The target is ribosomal protein YlxQ from unclassified Candidatus Cloacimonadota, possibly a single domain of it: MGSEEKYSHIINLMQFARKAGKMVSGTDACLRDLRNNNLKLIIIAEDTSLKTVKRITDARNILESAVPIIRWGTQKELSSALGLPISGIFGIKDGQFAAKVLEYYSN

The starting binder is an antibody Fv: VH: EVQLVESGGGLVQPGGSLRLSCAASGFTLKDAIIHWVRQAPGKGLEWVASIIPLVGVTYYADSVKGRFTISADTSKNTAYLQMNSLRAEDTAVYYCARDQPRIVDGNYLAYWGQGTLVTVSS VL: DIQMTQSPSSLSASVGDRVTITCRASQSIDIYLAWYQQKPGKAPKLLIYSASKLQSGVPSRFSGSRSGTDFTLTISSLQPEDFATYYCQQSVIKEPIHITFGQGTKVEIK

Backbone model:
Amino acid sequence: MGSEEKYSHIINLMQFARKAGKMVSGTDACLRDLRNNNLKLIIIAEDTSLKTVKRITDARNILESAVPIIRWGTQKELSSALGLPISGIFGIKDGQFAAKVLEYYSN
Amino acid sequence: EVQLVESGGGLVQPGGSLRLSCAASGFTLKDAIIHWVRQAPGKGLEWVASIIPLVGVTYYADSVKGRFTISADTSKNTAYLQMNSLRAEDTAVYYCARDQPRIVDGNYLAYWGQGTLVTVSS
Amino acid sequence: DIQMTQSPSSLSASVGDRVTITCRASQSIDIYLAWYQQKPGKAPKLLIYSASKLQSGVPSRFSGSRSGTDFTLTISSLQPEDFATYYCQQSVIKEPIHITFGQGTKVEIK
């Protein structure tokens, strides 16, 4: 599987998750859903500031959450693909979508 | 060219079953969201069901939940609607439609088949 | 559930007329609204998405607008091929997916 095909599949999955109401974006929204045990995957854009990344990782550590975090894409790419304001943090609220993203991410 | 072709409609008695097919061409079904929409004679449009084949998640209108099953066979590039426990009010033309692939802020039905008629009558 | 109420249910117009159809949502749906055209014996055709954006291949005489929960489809100068039934559809992104159409507006030749 080429890197362009892998990229296209992860983007499609995120877009489908948004259209199905299974996507949240933004640091505050992701922190809220993390605290409420509503997240199955957190995607942090690779160009997201260390300060913002730390807010998410600190919260996960304090909550002792097992929610996986991946570093993938850029803020502009992901936000544009989802039709959303610029953000560096995205959450997936559904296990089936999350598992598929992780499957393509690892391969 | 994107095409969707419905088949499998016909006359059936109340309580009977039918399976509708939606054969897709010009795009890969696995990369789409597929909807079924019906229209009773002389009436408006009613959404029935949706599937996201890449993940396998499905959604149903309350009026058909428990009786209808949407599915997809990506190897045949075909979606299906299995209709059980049919009632007279299920009489309609059934369309399959593809969601708009390039617009992510909403579910918009960009491509439609020509429909297949299901008549549920004693 | 979100209800979509169209008005009028039917109208008569002449070629060249400006035609306006409205659709009211029972609660806020932001810009998540589509308009469809359906001719007798044919499948619906997507005209407008995101309240005001033209689908590819749709003539520029069609336009959509929003004021709160009221949405308007306008045909600036009615053509013979525009005599059809028009439906609005709410497209709110939520879980689970739930799609609702308005009851339709029939545009007839005067």

The site is mostly helical. It takes in target residues from Ser8 to Ala20, the loop residues Gly21 and Lys22, and patches around Leu82 and Phe97. Binder residues carry H: for the heavy chain or L: for the light chain, and unprefixed residues belong to the target. Numbering is sequential along each chain.

Every verdict on binding comes from a predicted interface: structures and outcomes are computed, not measured. Each design is compared with the parent sequence, meaning the best so far.

## Design 1: H:Val104

What does isoleucine in place of H:Val104 do? The design ranks about the same, so the parent sequence stays. In CDR-H3, valine rests against Gln15, Arg18 and Leu82. Isoleucine trades the Arg18 packing for Lys19 and keeps the backbone hydrogen bond to Arg18. The extra carbon seems tolerated without adding much.

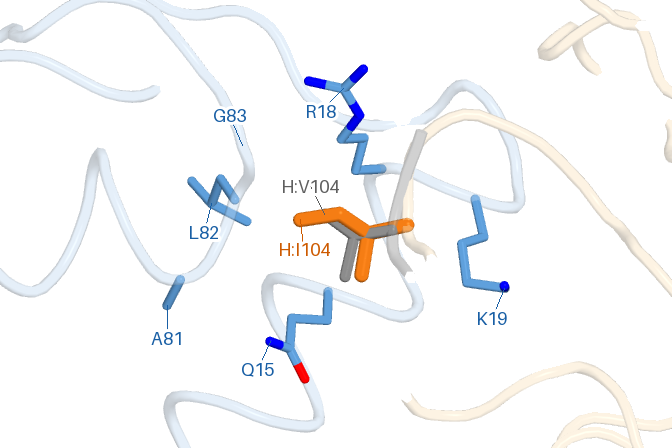
Isoleucine (orange) in place of H:Val104 (gray), with target residues including Gln15, Arg18, Lys19 and Leu82 in blue. Here and below, any dashes link polar atoms that lie close in one sampled model; the description keeps to bonds found in a majority of the models.

## Design 2: L:Lys94

Does leucine in place of L:Lys94 matter? Predicted binding is essentially unchanged, and the edit is dropped. Either side chain at this CDR-L3 position only grazes Ala20 and Gly21, which may be why removing the charge has so little effect.

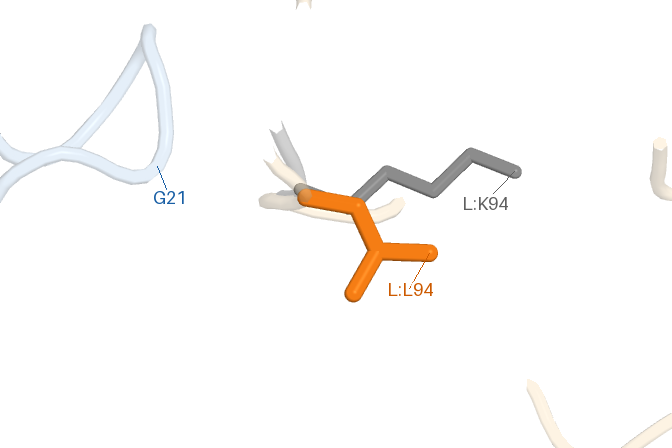
Leucine in place of L:Lys94, near Gly21.

## Design 3: H:Ile52 and H:Gly106

What about valine in place of H:Ile52 together with tyrosine in place of H:Gly106? The pair ranks far worse and is discarded. In the parent sequence, H:Ile52 of CDR-H2 lies against Phe16 and Phe97, while H:Gly106 of CDR-H3 makes a backbone hydrogen bond to Lys19. The edited binder cannot be placed reliably on the target. Reduced hydrophobic cover or crowding by tyrosine could be responsible, but neither edit is tested alone.

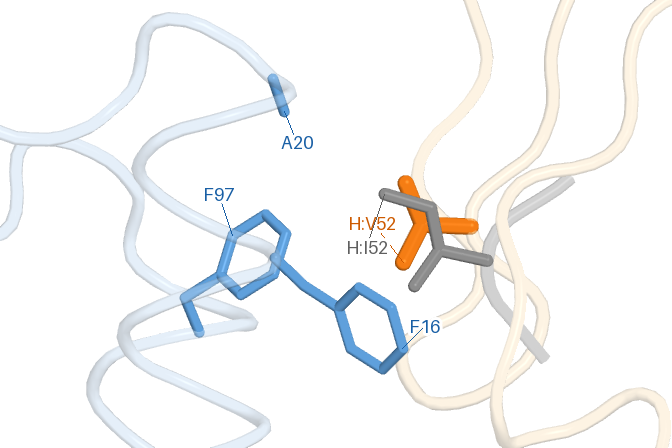
Valine in place of H:Ile52, with Phe16, Ala20 and Phe97.

## Design 4: H:Leu54

How does methionine in place of H:Leu54 fare? It is predicted to bind more tightly, and this design becomes the parent sequence. Both side chains reach from CDR-H2 to Leu13 and Phe16, so the contacts alone do not explain the gain. Methionine is longer and more flexible, and may fit this hydrophobic surface more closely.

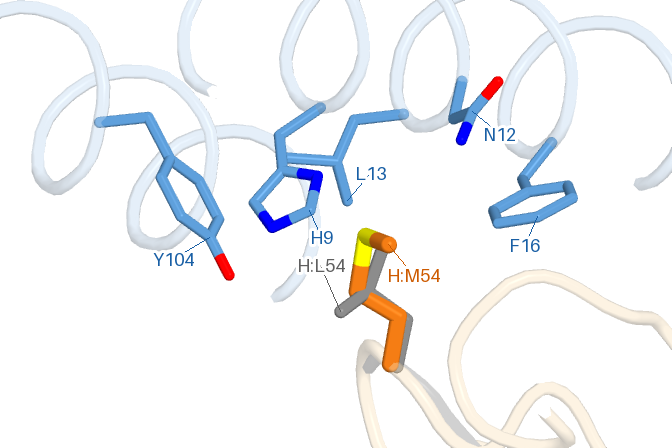
Methionine in place of H:Leu54, with His9, Asn12, Leu13, Phe16 and Tyr104.

## Design 5: H:Asn107

What follows from aspartate in place of H:Asn107? The design is expected to be a much weaker binder and is set aside. The CDR-H3 asparagine hydrogen-bonds to the backbone of Lys19, whereas the aspartate version yields no trustworthy model of the complex. Aspartate is similar in size but cannot donate a hydrogen bond, and its charge would plausibly sit poorly beside a backbone carbonyl.

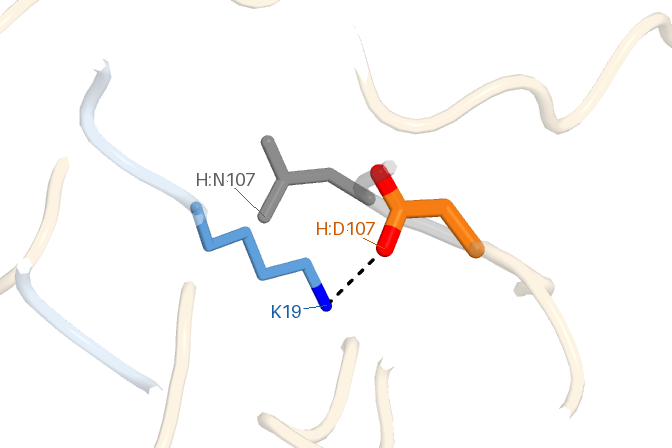
Aspartate in place of H:Asn107, beside Lys19.

## Design 6: H:Asp31 and H:Asn107

How do phenylalanine in place of H:Asp31 and tyrosine in place of H:Asn107 perform together? They underperform heavily in silico, and neither is kept. In CDR-H1, aspartate skims Asn12 and Phe16, while phenylalanine leans on His9. Tyrosine retains a hydrogen bond to the Lys19 backbone, adds one to that of Ala20, and lies against Lys19.

Elsewhere, H:Met54 gains Tyr104 and H:Val55 moves from Gln96 to Lys100, but H:Gln100 loses its backbone bond to Lys19 and L:Ile97 leaves Ala20. One or both rings may shift the binder at a cost that outweighs the new contacts.

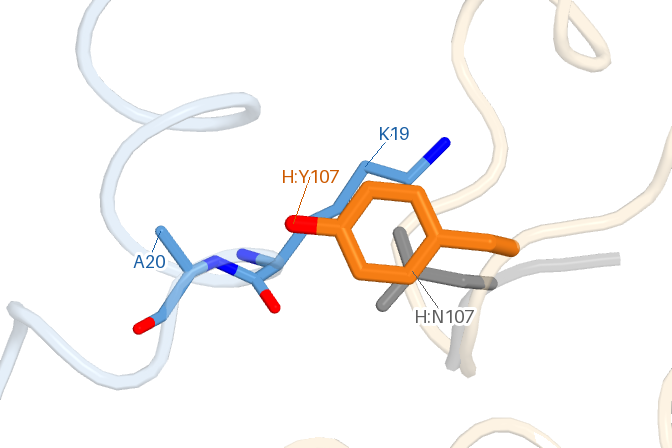
Tyrosine in place of H:Asn107, with Lys19 and Ala20.

## Design 7: H:Asp99

What happens with leucine in place of H:Asp99? The design is predicted to bind far more weakly, so aspartate stays. This CDR-H3 residue forms a salt bridge with Lys19, and with leucine the binder's position becomes uncertain. A likely reason is that a lysine surrounded by the loop needs a countercharge, which a hydrocarbon cannot supply.

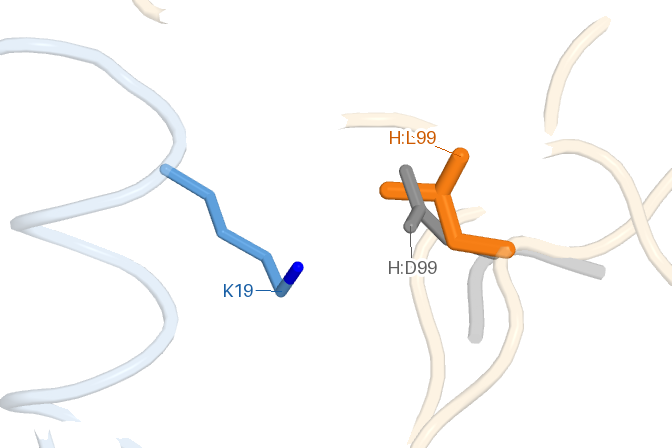
Leucine in place of H:Asp99, beside Lys19.

## Design 8: H:Pro101

Where does histidine in place of H:Pro101 rank? It ranks worse and is not carried forward. Proline has no consistent target contact in the parent sequence, and histidine only brushes Lys19. Yet H:Gln100 loses its backbone bond to Lys19, and both H:Val104 and L:Ile93 stop packing against Arg18. Proline's rigid ring probably helps hold CDR-H3 in shape.

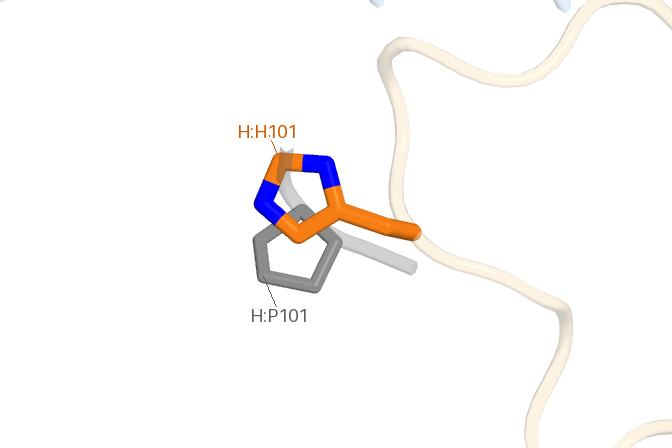
Histidine in place of H:Pro101, with no target residue near enough to draw.

## Design 9: H:Asp105

What is the effect of methionine in place of H:Asp105? The design underperforms in silico, leaving the parent sequence as it is. Methionine settles against Arg18, which the CDR-H3 aspartate hardly reaches. However, H:Val104 loses its backbone bond to Arg18, H:Val57 parts from Phe97, and H:Val55 moves from Gln96 to Lys100. The local gain seems too small to repay these disturbances.

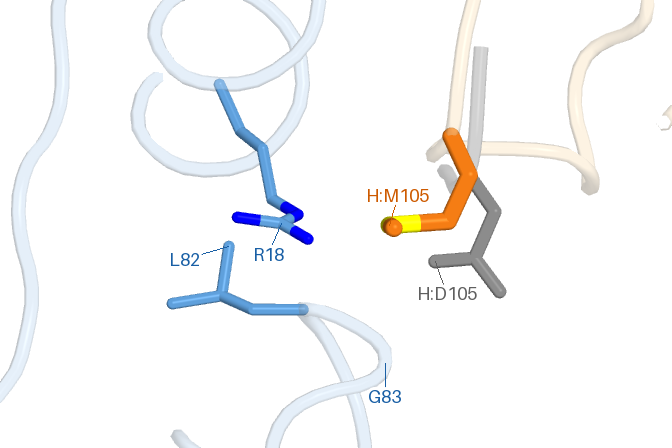
Methionine in place of H:Asp105, with Arg18, Leu82 and Gly83.

## Design 10: H:Ile33 and L:Glu95

What comes of serine in place of H:Ile33 plus arginine in place of L:Glu95? This is expected to be a far weaker binder, and both edits are dropped. The CDR-H1 isoleucine sits against Phe16 and Lys19, while serine scarcely meets Phe16, and H:Met54 loses that ring too. In CDR-L3, glutamate's packing and salt bridge with Lys22 give way to arginine's faint contact with Ala20 and Gly21. Lost hydrophobic cover and charge reversal may both contribute.

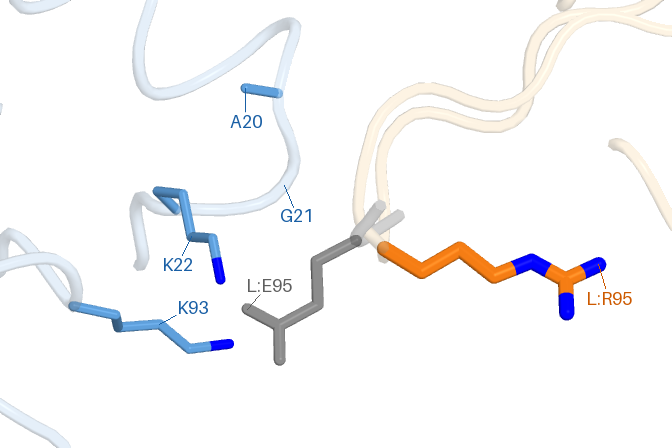
Arginine in place of L:Glu95, with Ala20, Gly21, Lys22 and Lys93.

## Design 11: H:Ile33 and H:Val104

How does the binder respond to valine in place of H:Ile33 and glycine in place of H:Val104? It ranks much worse, and the parent sequence stands. H:Val33 still meets Phe16 and Lys19. Glycine gives up the packing against Gln15, Arg18 and Leu82 and the backbone bond to Arg18, which it now only grazes. H:Ile103 takes over Gln15 and Leu82 but loses its backbone bond to Lys19. These changes suggest a rearranged loop, though the two edits' effects cannot be separated.

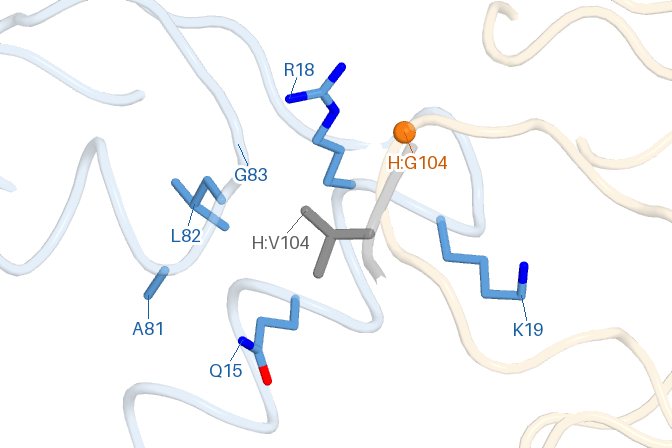
Glycine in place of H:Val104, with target residues including Gln15, Arg18, Lys19 and Leu82.

## Design 12: H:Ile33

What does threonine in place of H:Ile33 do alone? The design is predicted to bind more weakly, so isoleucine remains. Packing against Phe16 and Lys19 dwindles to a light touch on Phe16, and H:Val55 exchanges Gln96 for Lys100. As with serine, a smaller, polar side chain seems ill suited to covering an aromatic ring and lysine's hydrocarbon stem.

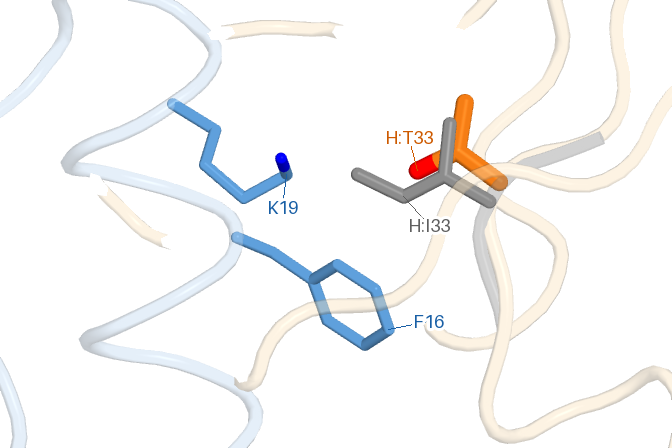
Threonine in place of H:Ile33, with Phe16 and Lys19.

## Design 13: H:Val55

And asparagine in place of H:Val55? It underperforms by a wide margin in silico and is discarded. The CDR-H2 valine contacts Gln96 and Phe97, while asparagine keeps only Phe97. The change in contacts is modest for so large a drop, so the cost of shielding a polar amide from water may also matter.

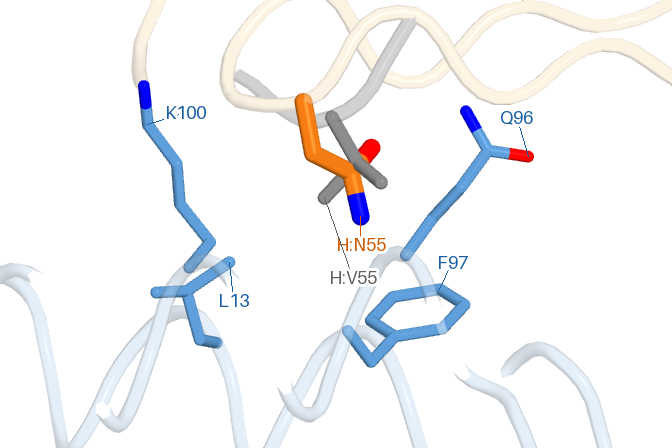
Asparagine in place of H:Val55, with Leu13, Gln96, Phe97 and Lys100.

## Design 14: H:Lys30 and H:Asp31

What results from leucine in place of H:Lys30 with glutamine in place of H:Asp31? The design outperforms the parent sequence in silico, and both CDR-H1 edits are carried forward. Lysine's hydrogen bond to Tyr104 disappears, as does aspartate's slight contact with Asn12, and both new residues merely skim Phe16. These contacts do not explain the improvement, and neither edit can take sole credit.

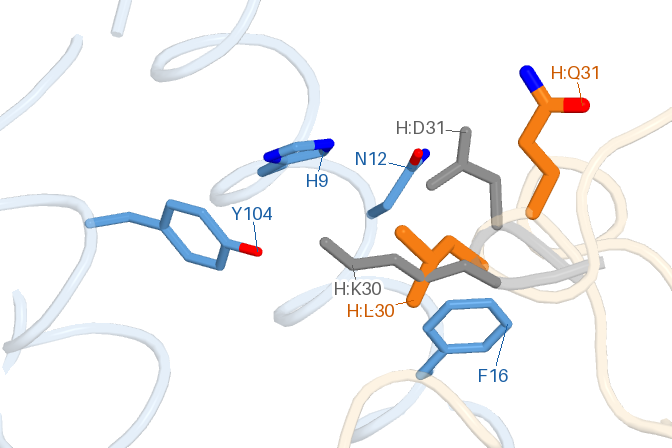
Leucine in place of H:Lys30 and glutamine in place of H:Asp31, with His9, Asn12, Phe16 and Tyr104.

## Design 15: H:Gln100

How does aspartate in place of H:Gln100 compare? The design is expected to be a stronger binder and becomes the parent sequence. This CDR-H3 position keeps its backbone hydrogen bond to Lys19, and H:Asn107 now also presses against that lysine. Added negative charge may complement this basic stretch of the target, although no new salt bridge appears.

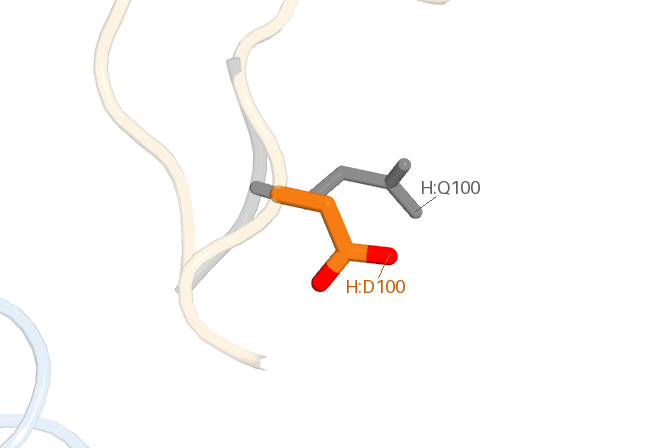
Aspartate in place of H:Gln100, with no target residue close enough to show.

## The resulting binder

Design 15 is the best overall: VH: EVQLVESGGGLVQPGGSLRLSCAASGFTLLQAIIHWVRQAPGKGLEWVASIIPMVGVTYYADSVKGRFTISADTSKNTAYLQMNSLRAEDTAVYYCARDDPRIVDGNYLAYWGQGTLVTVSS VL: DIQMTQSPSSLSASVGDRVTITCRASQSIDIYLAWYQQKPGKAPKLLIYSASKLQSGVPSRFSGSRSGTDFTLTISSLQPEDFATYYCQQSVIKEPIHITFGQGTKVEIK

It carries leucine in place of H:Lys30, glutamine in place of H:Asp31, methionine in place of H:Leu54 and aspartate in place of H:Gln100, and it ranks far better than the start. In its confidently modelled interface, H:Gln31 hydrogen-bonds to Ser8, H:Met54 also reaches His9, and H:Pro101 rests against Phe16.

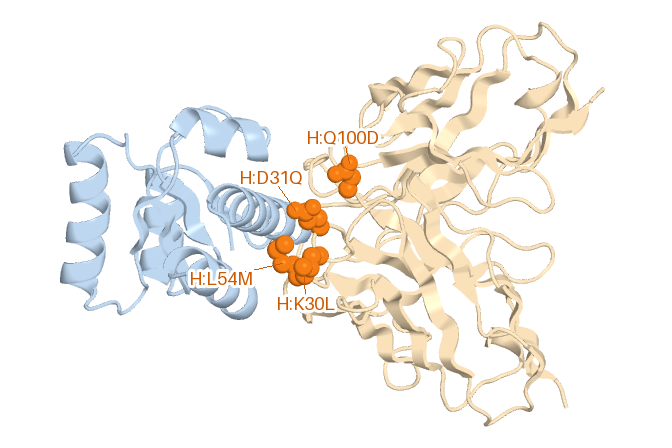
The whole final complex, with the target pale blue, the binder pale orange and the side chains that differ from the start as orange spheres.

## What YlxQ wants from a binder

The predictions favor a CDR-H3 built around Lys19: a salt bridge from H:Asp99, a hydrogen bond from H:Asn107, and backbone bonds from H:Asp100, H:Ile103 and H:Gly106, with H:Pro101 probably maintaining the shape. Valine or isoleucine at H:104 covers Gln15 and Leu82.

They also favor hydrophobic side chains over Leu13, Phe16 and Phe97, supplied by H:Ile33, H:Ile52, H:Met54, H:Val55 and H:Val57, with the neutral pair H:Leu30 and H:Gln31 at the edge. L:Glu95 complements Lys22, though it is never edited alone.

The predictions argue against polar residues at H:33 or H:55, removing the charge at H:99, placing aspartate at H:107, and adding bulk that gains a local contact at the expense of backbone bonds to Arg18 and Lys19.